# Designing a minibinder against an ergosterol biosynthesis protein

A lone arginine stands at one edge of a largely hydrophobic site on the target, an ergosterol biosynthesis protein from Chaetothyriales. A 66-residue minibinder lays its second and third helices across this site, with the loop between them near the arginine. All structures and binding outcomes described here are computed predictions, and none has been measured.

Target sequence: MASLLPQSEGYLPLYILFVGVTAIGNAIQCYNTLSYTRRLYPGQPSATTQSSKGSKGSSPEGSSSPATPLSSRTFGTWTLAVGIVRLFAAYHINEAPWFQLQMLTNVVGLVHFGLEAFVYKTCSPSGPWLAPVSVALIGLVWSTAQYSFYVR

Starting binder: DKMEELKKKAKKLIKELAKKAGGNPDLRIFTAAMYIIYMAIEEDDEPNEDFMEFFVDFLEAVKKRA

Modelled complex:
Amino acid sequence: MASLLPQSEGYLPLYILFVGVTAIGNAIQCYNTLSYTRRLYPGQPSATTQSSKGSKGSSPEGSSSPATPLSSRTFGTWTLAVGIVRLFAAYHINEAPWFQLQMLTNVVGLVHFGLEAFVYKTCSPSGPWLAPVSVALIGLVWSTAQYSFYVR
Amino acid sequence: DKMEELKKKAKKLIKELAKKAGGNPDLRIFTAAMYIIYMAIEEDDEPNEDFMEFFVDFLEAVKKRA
Repeated sequence: MASLLPQSEGYLPLYILFVGVTAIGNAIQCYNTLSYTRRLYPGQPSATTQSSKGSKGSSPEGSSSPATPLSSRTFGTWTLAVGIVRLFAAYHINEAPWFQLQMLTNVVGLVHFGLEAFVYKTCSPSGPWLAPVSVALIGLVWSTAQYSFYVR
Repeated sequence: DKMEELKKKAKKLIKELAKKAGGNPDLRIFTAAMYIIYMAIEEDDEPNEDFMEFFVDFLEAVKKRA
């Protein structure tokens, strides 16, 4: 693994590679199982959806989730696209278009997960939601702070 | 269990990277980023085992390079 890492100076390319590979892995998960997507998009528990059972009967994990096999694969397909962008950007870190494009993947992620948590209420701002938001926020802040170090 | 073993190893590797960072600001930022991701994993009730294996392997590779 170490010999395949980007050889450019600095550690931001290693971070971008990590989150790119992670995104590709998550995309595969979206196609292999519904449970990942149901956990990420748990929906809003309601009295009719959650409490009607009185026990942890059927799938309490994401039981109110709006995720379907198709929506999971659709999410997986944009996560894959994001992962591919990040993967290539990690090896082109000094090229302005690639640097900017990987920054935009973070903006897309933050906008999506922000809206899903606070407007559409399909995500809870806790648990599994914290990982993709943290990844995007770190990436965007770090890339902004070190833009002139890498580009030019 | 295996998840706890992976978490302990990841935390150990992050601490080792923090020690190696010293005055290197880039490695300090990287290490802080990895720690924040680790904390997000701790908030997850059912973190993915394959992801944790990759996380540990990646941290090992970065430590070896550093």

Each round makes one or two swaps in the incumbent, the best binder so far.

Round 1. Phe51Leu + Phe54Ala changes two rings on helix 3. Phe51 rests on the target's Phe18 and Thr22, and Phe54 on its Met1, Phe18 and Val21. Predicted affinity decreases sharply, so the starting design stays. Both new side chains only graze the target, and the binder's loop loses hydrogen bonds to target Gln29 and Arg39. Reduced hydrophobic coverage is a likely cause, though the two swaps cannot be judged separately.

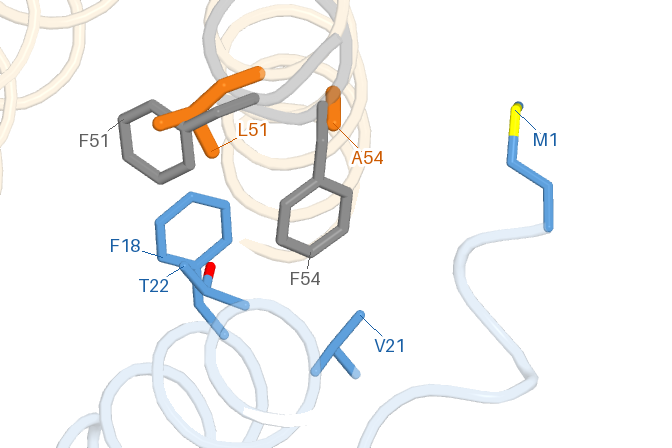
Phe51Leu + Phe54Ala is shown with old side chains in gray, new ones in orange, and target Met1, Phe18, Val21 and Thr22 in blue. Here and below, any dashes link polar atoms that lie close in one sampled model; a bond that most other predictions lack is treated as absent in the text.

Round 2. Glu43Asn shortens a helix 2 residue that leans on target Leu130. Predicted affinity is essentially unchanged, and the swap is not kept. Asn43 makes no lasting contact with the target, which suggests that the glutamate's contact contributes little.

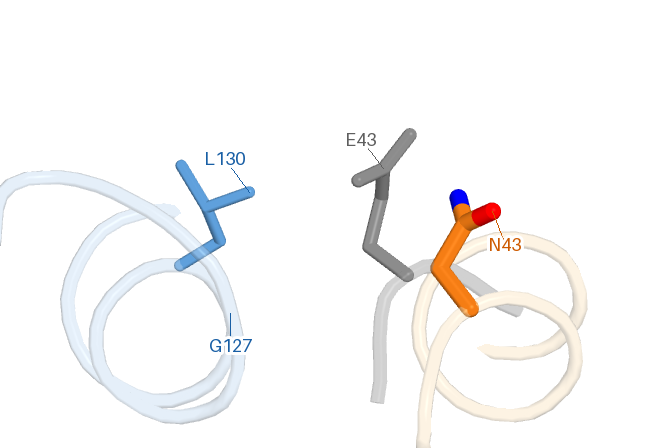
Glu43Asn is shown near target Gly127 and Leu130.

Round 3. Phe55Leu replaces a helix 3 ring lying against target Phe18. The incumbent stays, with predicted affinity about level. Leu55 reaches the same residue, while binder Met34 shifts from target Tyr15 to Phe18. An aliphatic side chain apparently serves as well as a ring here.

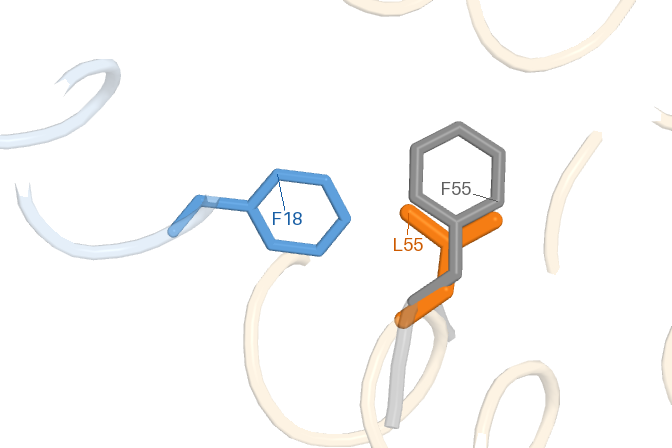
Phe55Leu is shown beside target Phe18.

Round 4. Asp44Phe + Phe51Tyr alters both contacting helices. Asp44, at the end of helix 2, forms a salt bridge with target Arg39 and touches Pro128, while Phe51 meets target Phe18 and Thr22. Predicted affinity increases, and both swaps enter the incumbent. Phe44 lies on the target loop at Gly127 and Pro128, and Tyr51 hydrogen-bonds to target Thr22. The gain could come from the new packing, the tyrosine or the removal of the aspartate.

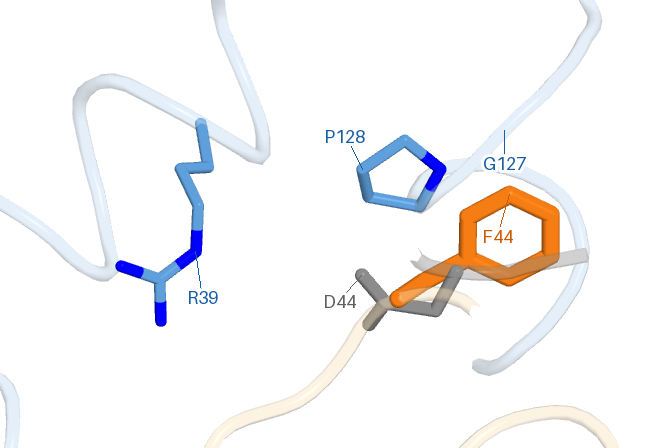
Asp44Phe is shown with target Arg39, Gly127 and Pro128.

Round 5. Phe44Lys puts a flexible, positive side chain in place of the ring covering target Gly127 and Pro128. Predicted affinity holds steady, and Phe44 is retained. Lys44 finds no stable partner, so the ring's packing seems dispensable in this design and is unlikely to explain round 4 by itself.

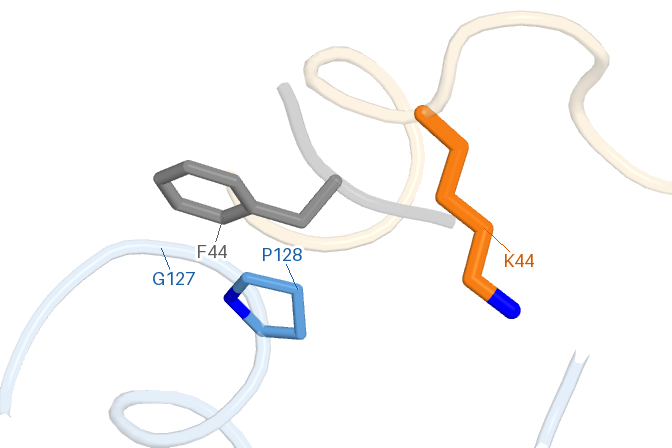
Phe44Lys is shown near target Gly127 and Pro128.

Round 6. Asp26Gln + Tyr51Val changes two hydrogen-bonding residues. Asp26, on helix 2, bonds to target Gln146 and touches Tyr11, and Tyr51 bonds to target Thr22. Predicted affinity decreases, and the pair is dropped. Gln26 keeps the aspartate's partners and adds target Gly10 and Phe149, whereas Val51 falls out of contact. The short valine is the likelier cause, in line with round 1, but its effect is not isolated.

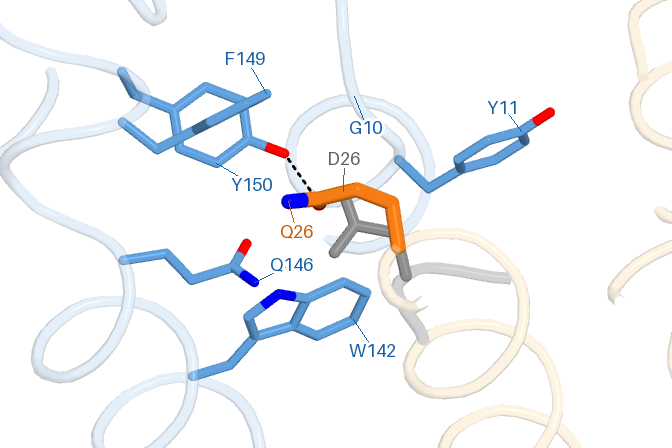
Asp26Gln is shown among target Gly10, Tyr11, Gln146 and Phe149.

Round 7. Ala33Tyr + Tyr51Thr enlarges a helix 2 residue facing target Tyr15 and Ile138 and shortens the partner of target Thr22. A large decrease in predicted affinity leaves the incumbent in place. Tyr33 additionally reaches target Phe18, Val19 and Val135, but Thr51 has no stable contact and binder Phe30 loses target Trp142. The bulky tyrosine may disturb how helix 2 sits, and threonine, despite its hydroxyl, is probably too short to replace Tyr51.

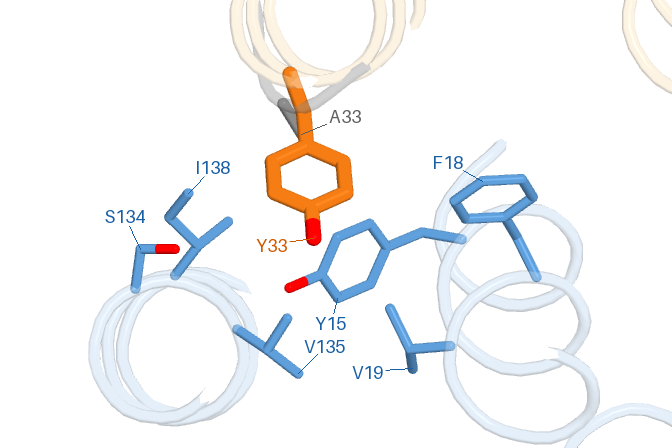
Ala33Tyr is shown among target Tyr15, Phe18, Val19, Val135 and Ile138.

Round 8. Leu27Asp + Glu46Ile adds a charge to helix 2 and removes one from the loop. Leu27 sits against target Tyr11, and Glu46 brushes target Gln29 and Arg39. Predicted affinity decreases steeply, and neither swap survives. Asp27 still meets Tyr11, Ile46 has no steady partner, and binder Asp26 loses its bond to target Gln146. One plausible cost is stripping water from a carboxylate to set it against an aromatic ring.

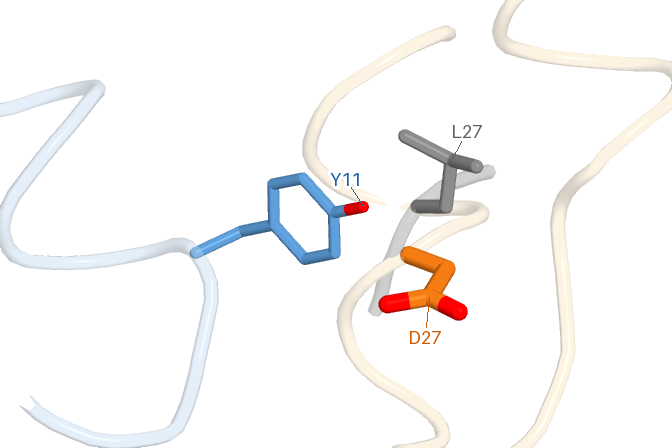
Leu27Asp is shown beside target Tyr11.

Round 9. Phe30Trp + Ala33Leu enlarges two neighbors on helix 2. Phe30 nestles among target Tyr11, Leu14, Tyr15 and Trp142, and Ala33 faces target Tyr15 and Ile138. The pair is rejected after a large decrease in predicted affinity. Both new residues keep the same partners, so the contacts offer little explanation. Extra bulk in an already filled space would fit both this result and round 7.

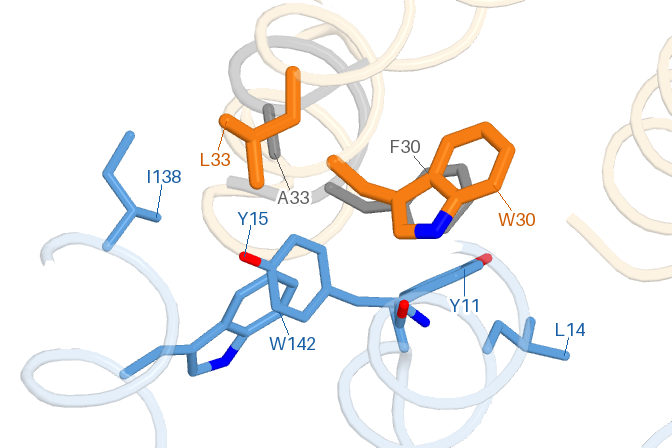
Phe30Trp + Ala33Leu is shown with target Tyr11, Leu14, Tyr15, Ile138 and Trp142.

Round 10. Phe44Ser trades the ring on target Gly127 and Pro128 for a small polar group. Predicted affinity scarcely moves, and the incumbent stands. Like lysine, serine makes no persistent contact. With three such different residues performing alike, the gain in round 4 probably reflects Tyr51 or the departure of Asp44.

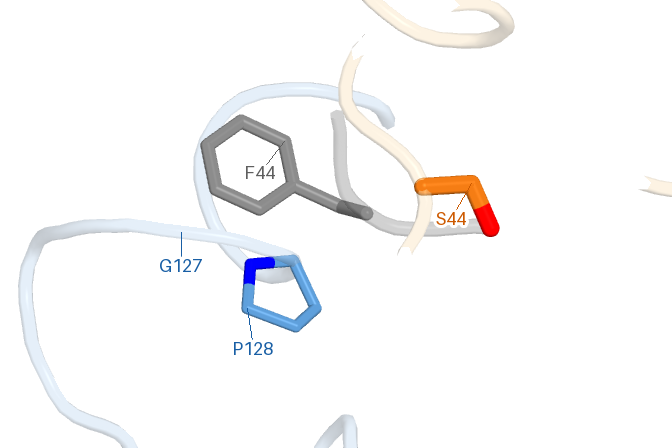
Phe44Ser is shown near target Gly127 and Pro128.

Round 11. Ala40Leu extends a helix 2 side chain that touches target Ala131. Predicted affinity increases, and Leu40 joins the incumbent. The leucine spans both Leu130 and Ala131 of the target. Because it comes alone, this swap earns the credit, most likely by burying more nonpolar surface where there is room for it.

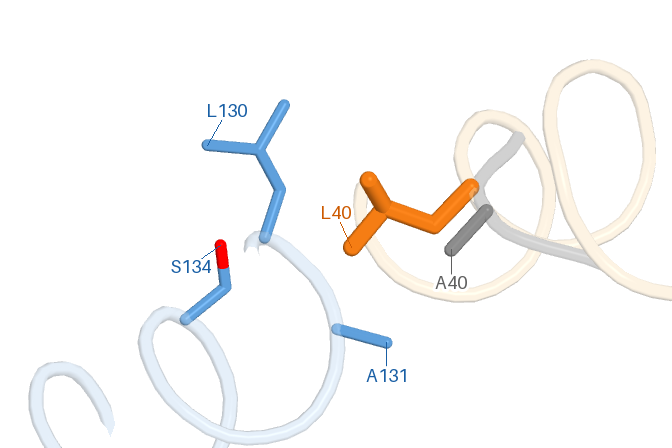
Ala40Leu is shown with target Leu130, Ala131 and Ser134.

Round 12. Phe30His + Ala66Val changes the ring among target Tyr11, Leu14, Tyr15 and Trp142, along with the binder's last residue, which skims Tyr11. Predicted affinity decreases greatly, and both swaps are discarded. His30 keeps the same neighbors, and Val66 settles on target Tyr11 as binder Val62 loses it. The more polar histidine probably suits this hydrophobic pocket poorly, although Val66 may share the blame.

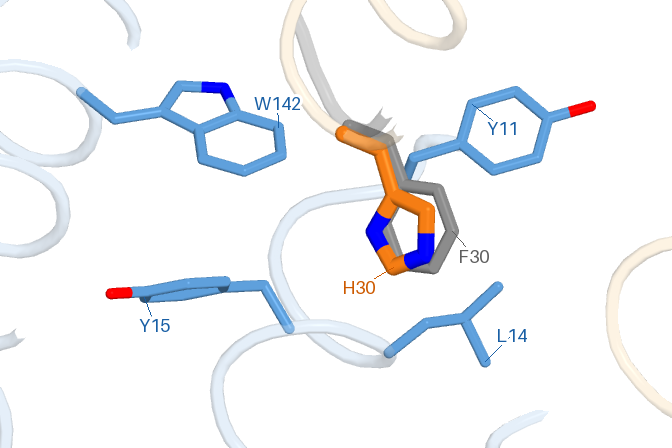
Phe30His is shown among target Tyr11, Leu14, Tyr15 and Trp142.

Round 13. Asp45Ala removes a loop carboxylate that forms a salt bridge with target Arg39. No clear change in predicted affinity follows, so Asp45 stays. Ala45 hydrogen-bonds to the arginine through its backbone, and binder Tyr51 loses its bond to target Thr22. The salt bridge may be worth little at this edge, or the backbone bond may compensate.

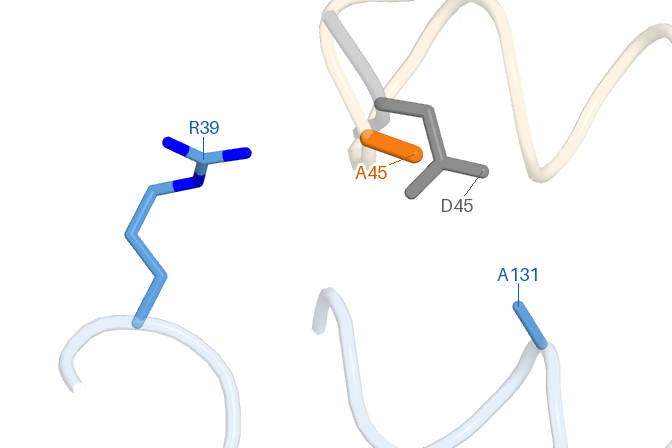
Asp45Ala is shown with target Arg39 and Ala131.

Round 14. Glu46Asp + Pro47Asn alters the loop, where Glu46 lightly touches target Gln29 and Arg39 and Pro47 has no regular target contact. Predicted affinity increases, making this the new incumbent. Neither new residue holds on to the target, and the bond from binder Tyr51 to target Thr22 is again lost. The contacts do not explain the gain, although an altered loop might let the helices settle more comfortably.

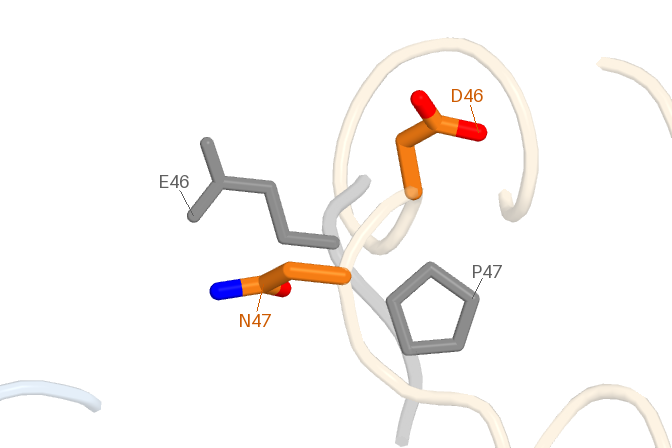
Glu46Asp + Pro47Asn is shown with the old binder laid onto the new pose and no target residue near enough to draw.

Round 15. Leu27Pro + Phe44Tyr changes both ends of helix 2. Leu27 touches target Tyr11, while Phe44 now covers target Gly127, Pro128 and Leu130 and bonds through its backbone to Arg39. The result is a decrease in predicted affinity, and the incumbent remains. Both new residues preserve the packing, but Tyr44 lacks the backbone bond. That loss may matter, or proline may cover Tyr11 less well than leucine does.

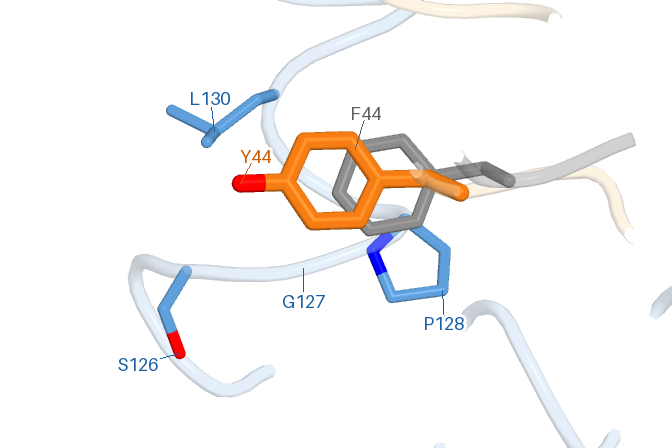
Phe44Tyr is shown with target Ser126, Gly127, Pro128 and Leu130.

Round 16. Phe44Leu + Arg65Ser replaces the same ring together with a helix 3 arginine, which lies on target Leu14 and hydrogen-bonds to the backbone of Pro6, Ser8 and Gly10. Predicted affinity decreases sharply, and the swaps are set aside. Leu44 merely brushes target Tyr36, and Ser65 hardly reaches target Leu5. Since position 44 tolerates lysine and serine in earlier rounds, the lost arginine bonds are the likelier cause, though Phe44 has more contacts to lose in this incumbent.

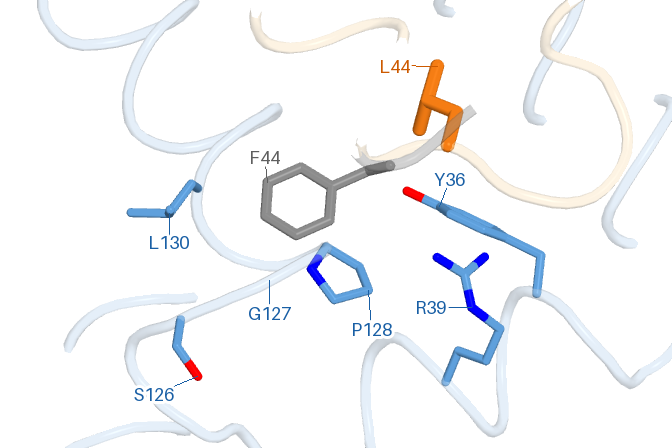
Phe44Leu is shown with target Tyr36, Arg39, Gly127, Pro128 and Leu130.

The best design is the incumbent from round 14. It carries Ala40Leu + Asp44Phe + Glu46Asp + Pro47Asn + Phe51Tyr, its interface is modelled with confidence, and its predicted affinity is far above that of the start.

Final binder: DKMEELKKKAKKLIKELAKKAGGNPDLRIFTAAMYIIYMLIEEFDDNNEDYMEFFVDFLEAVKKRA

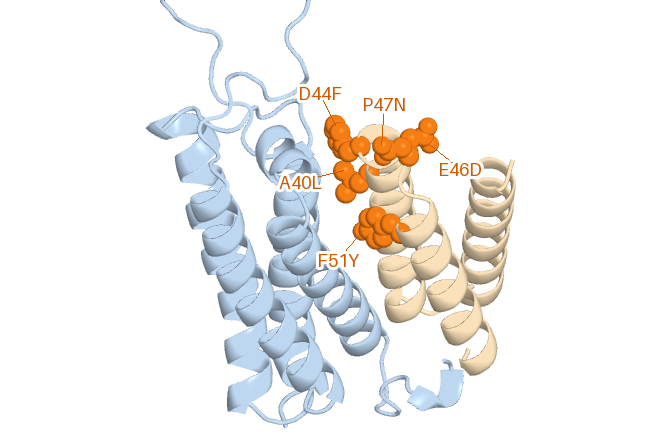
The final complex is shown with the target in pale blue, the binder in pale orange and the side chains that differ from the start as orange spheres.

Against this target, the predictions favor a closely fitted hydrophobic face. On binder helix 2, that means leucine at 27 against target Tyr11, phenylalanine at 30 in the pocket lined by Tyr15 and Trp142, a small residue at 33, and leucine at 40 over target Leu130 and Ala131. Of these preferences, only the last rests on an isolated swap. On helix 3, the predictions favor rings at 51 and 54 around target Phe18, either phenylalanine or leucine at 55, and arginine at 65 to reach the target's backbone.

Binder positions 43 to 45 appear more forgiving, and neither salt bridge to the target's conspicuous Arg39 seems essential. The loop does better with the pair Asp46 and Asn47. The changes to avoid, each seen only alongside another swap, are charge or proline at 27, a larger or more polar ring at 30, bulk at 33, and shorter side chains at 51, 54 and 65.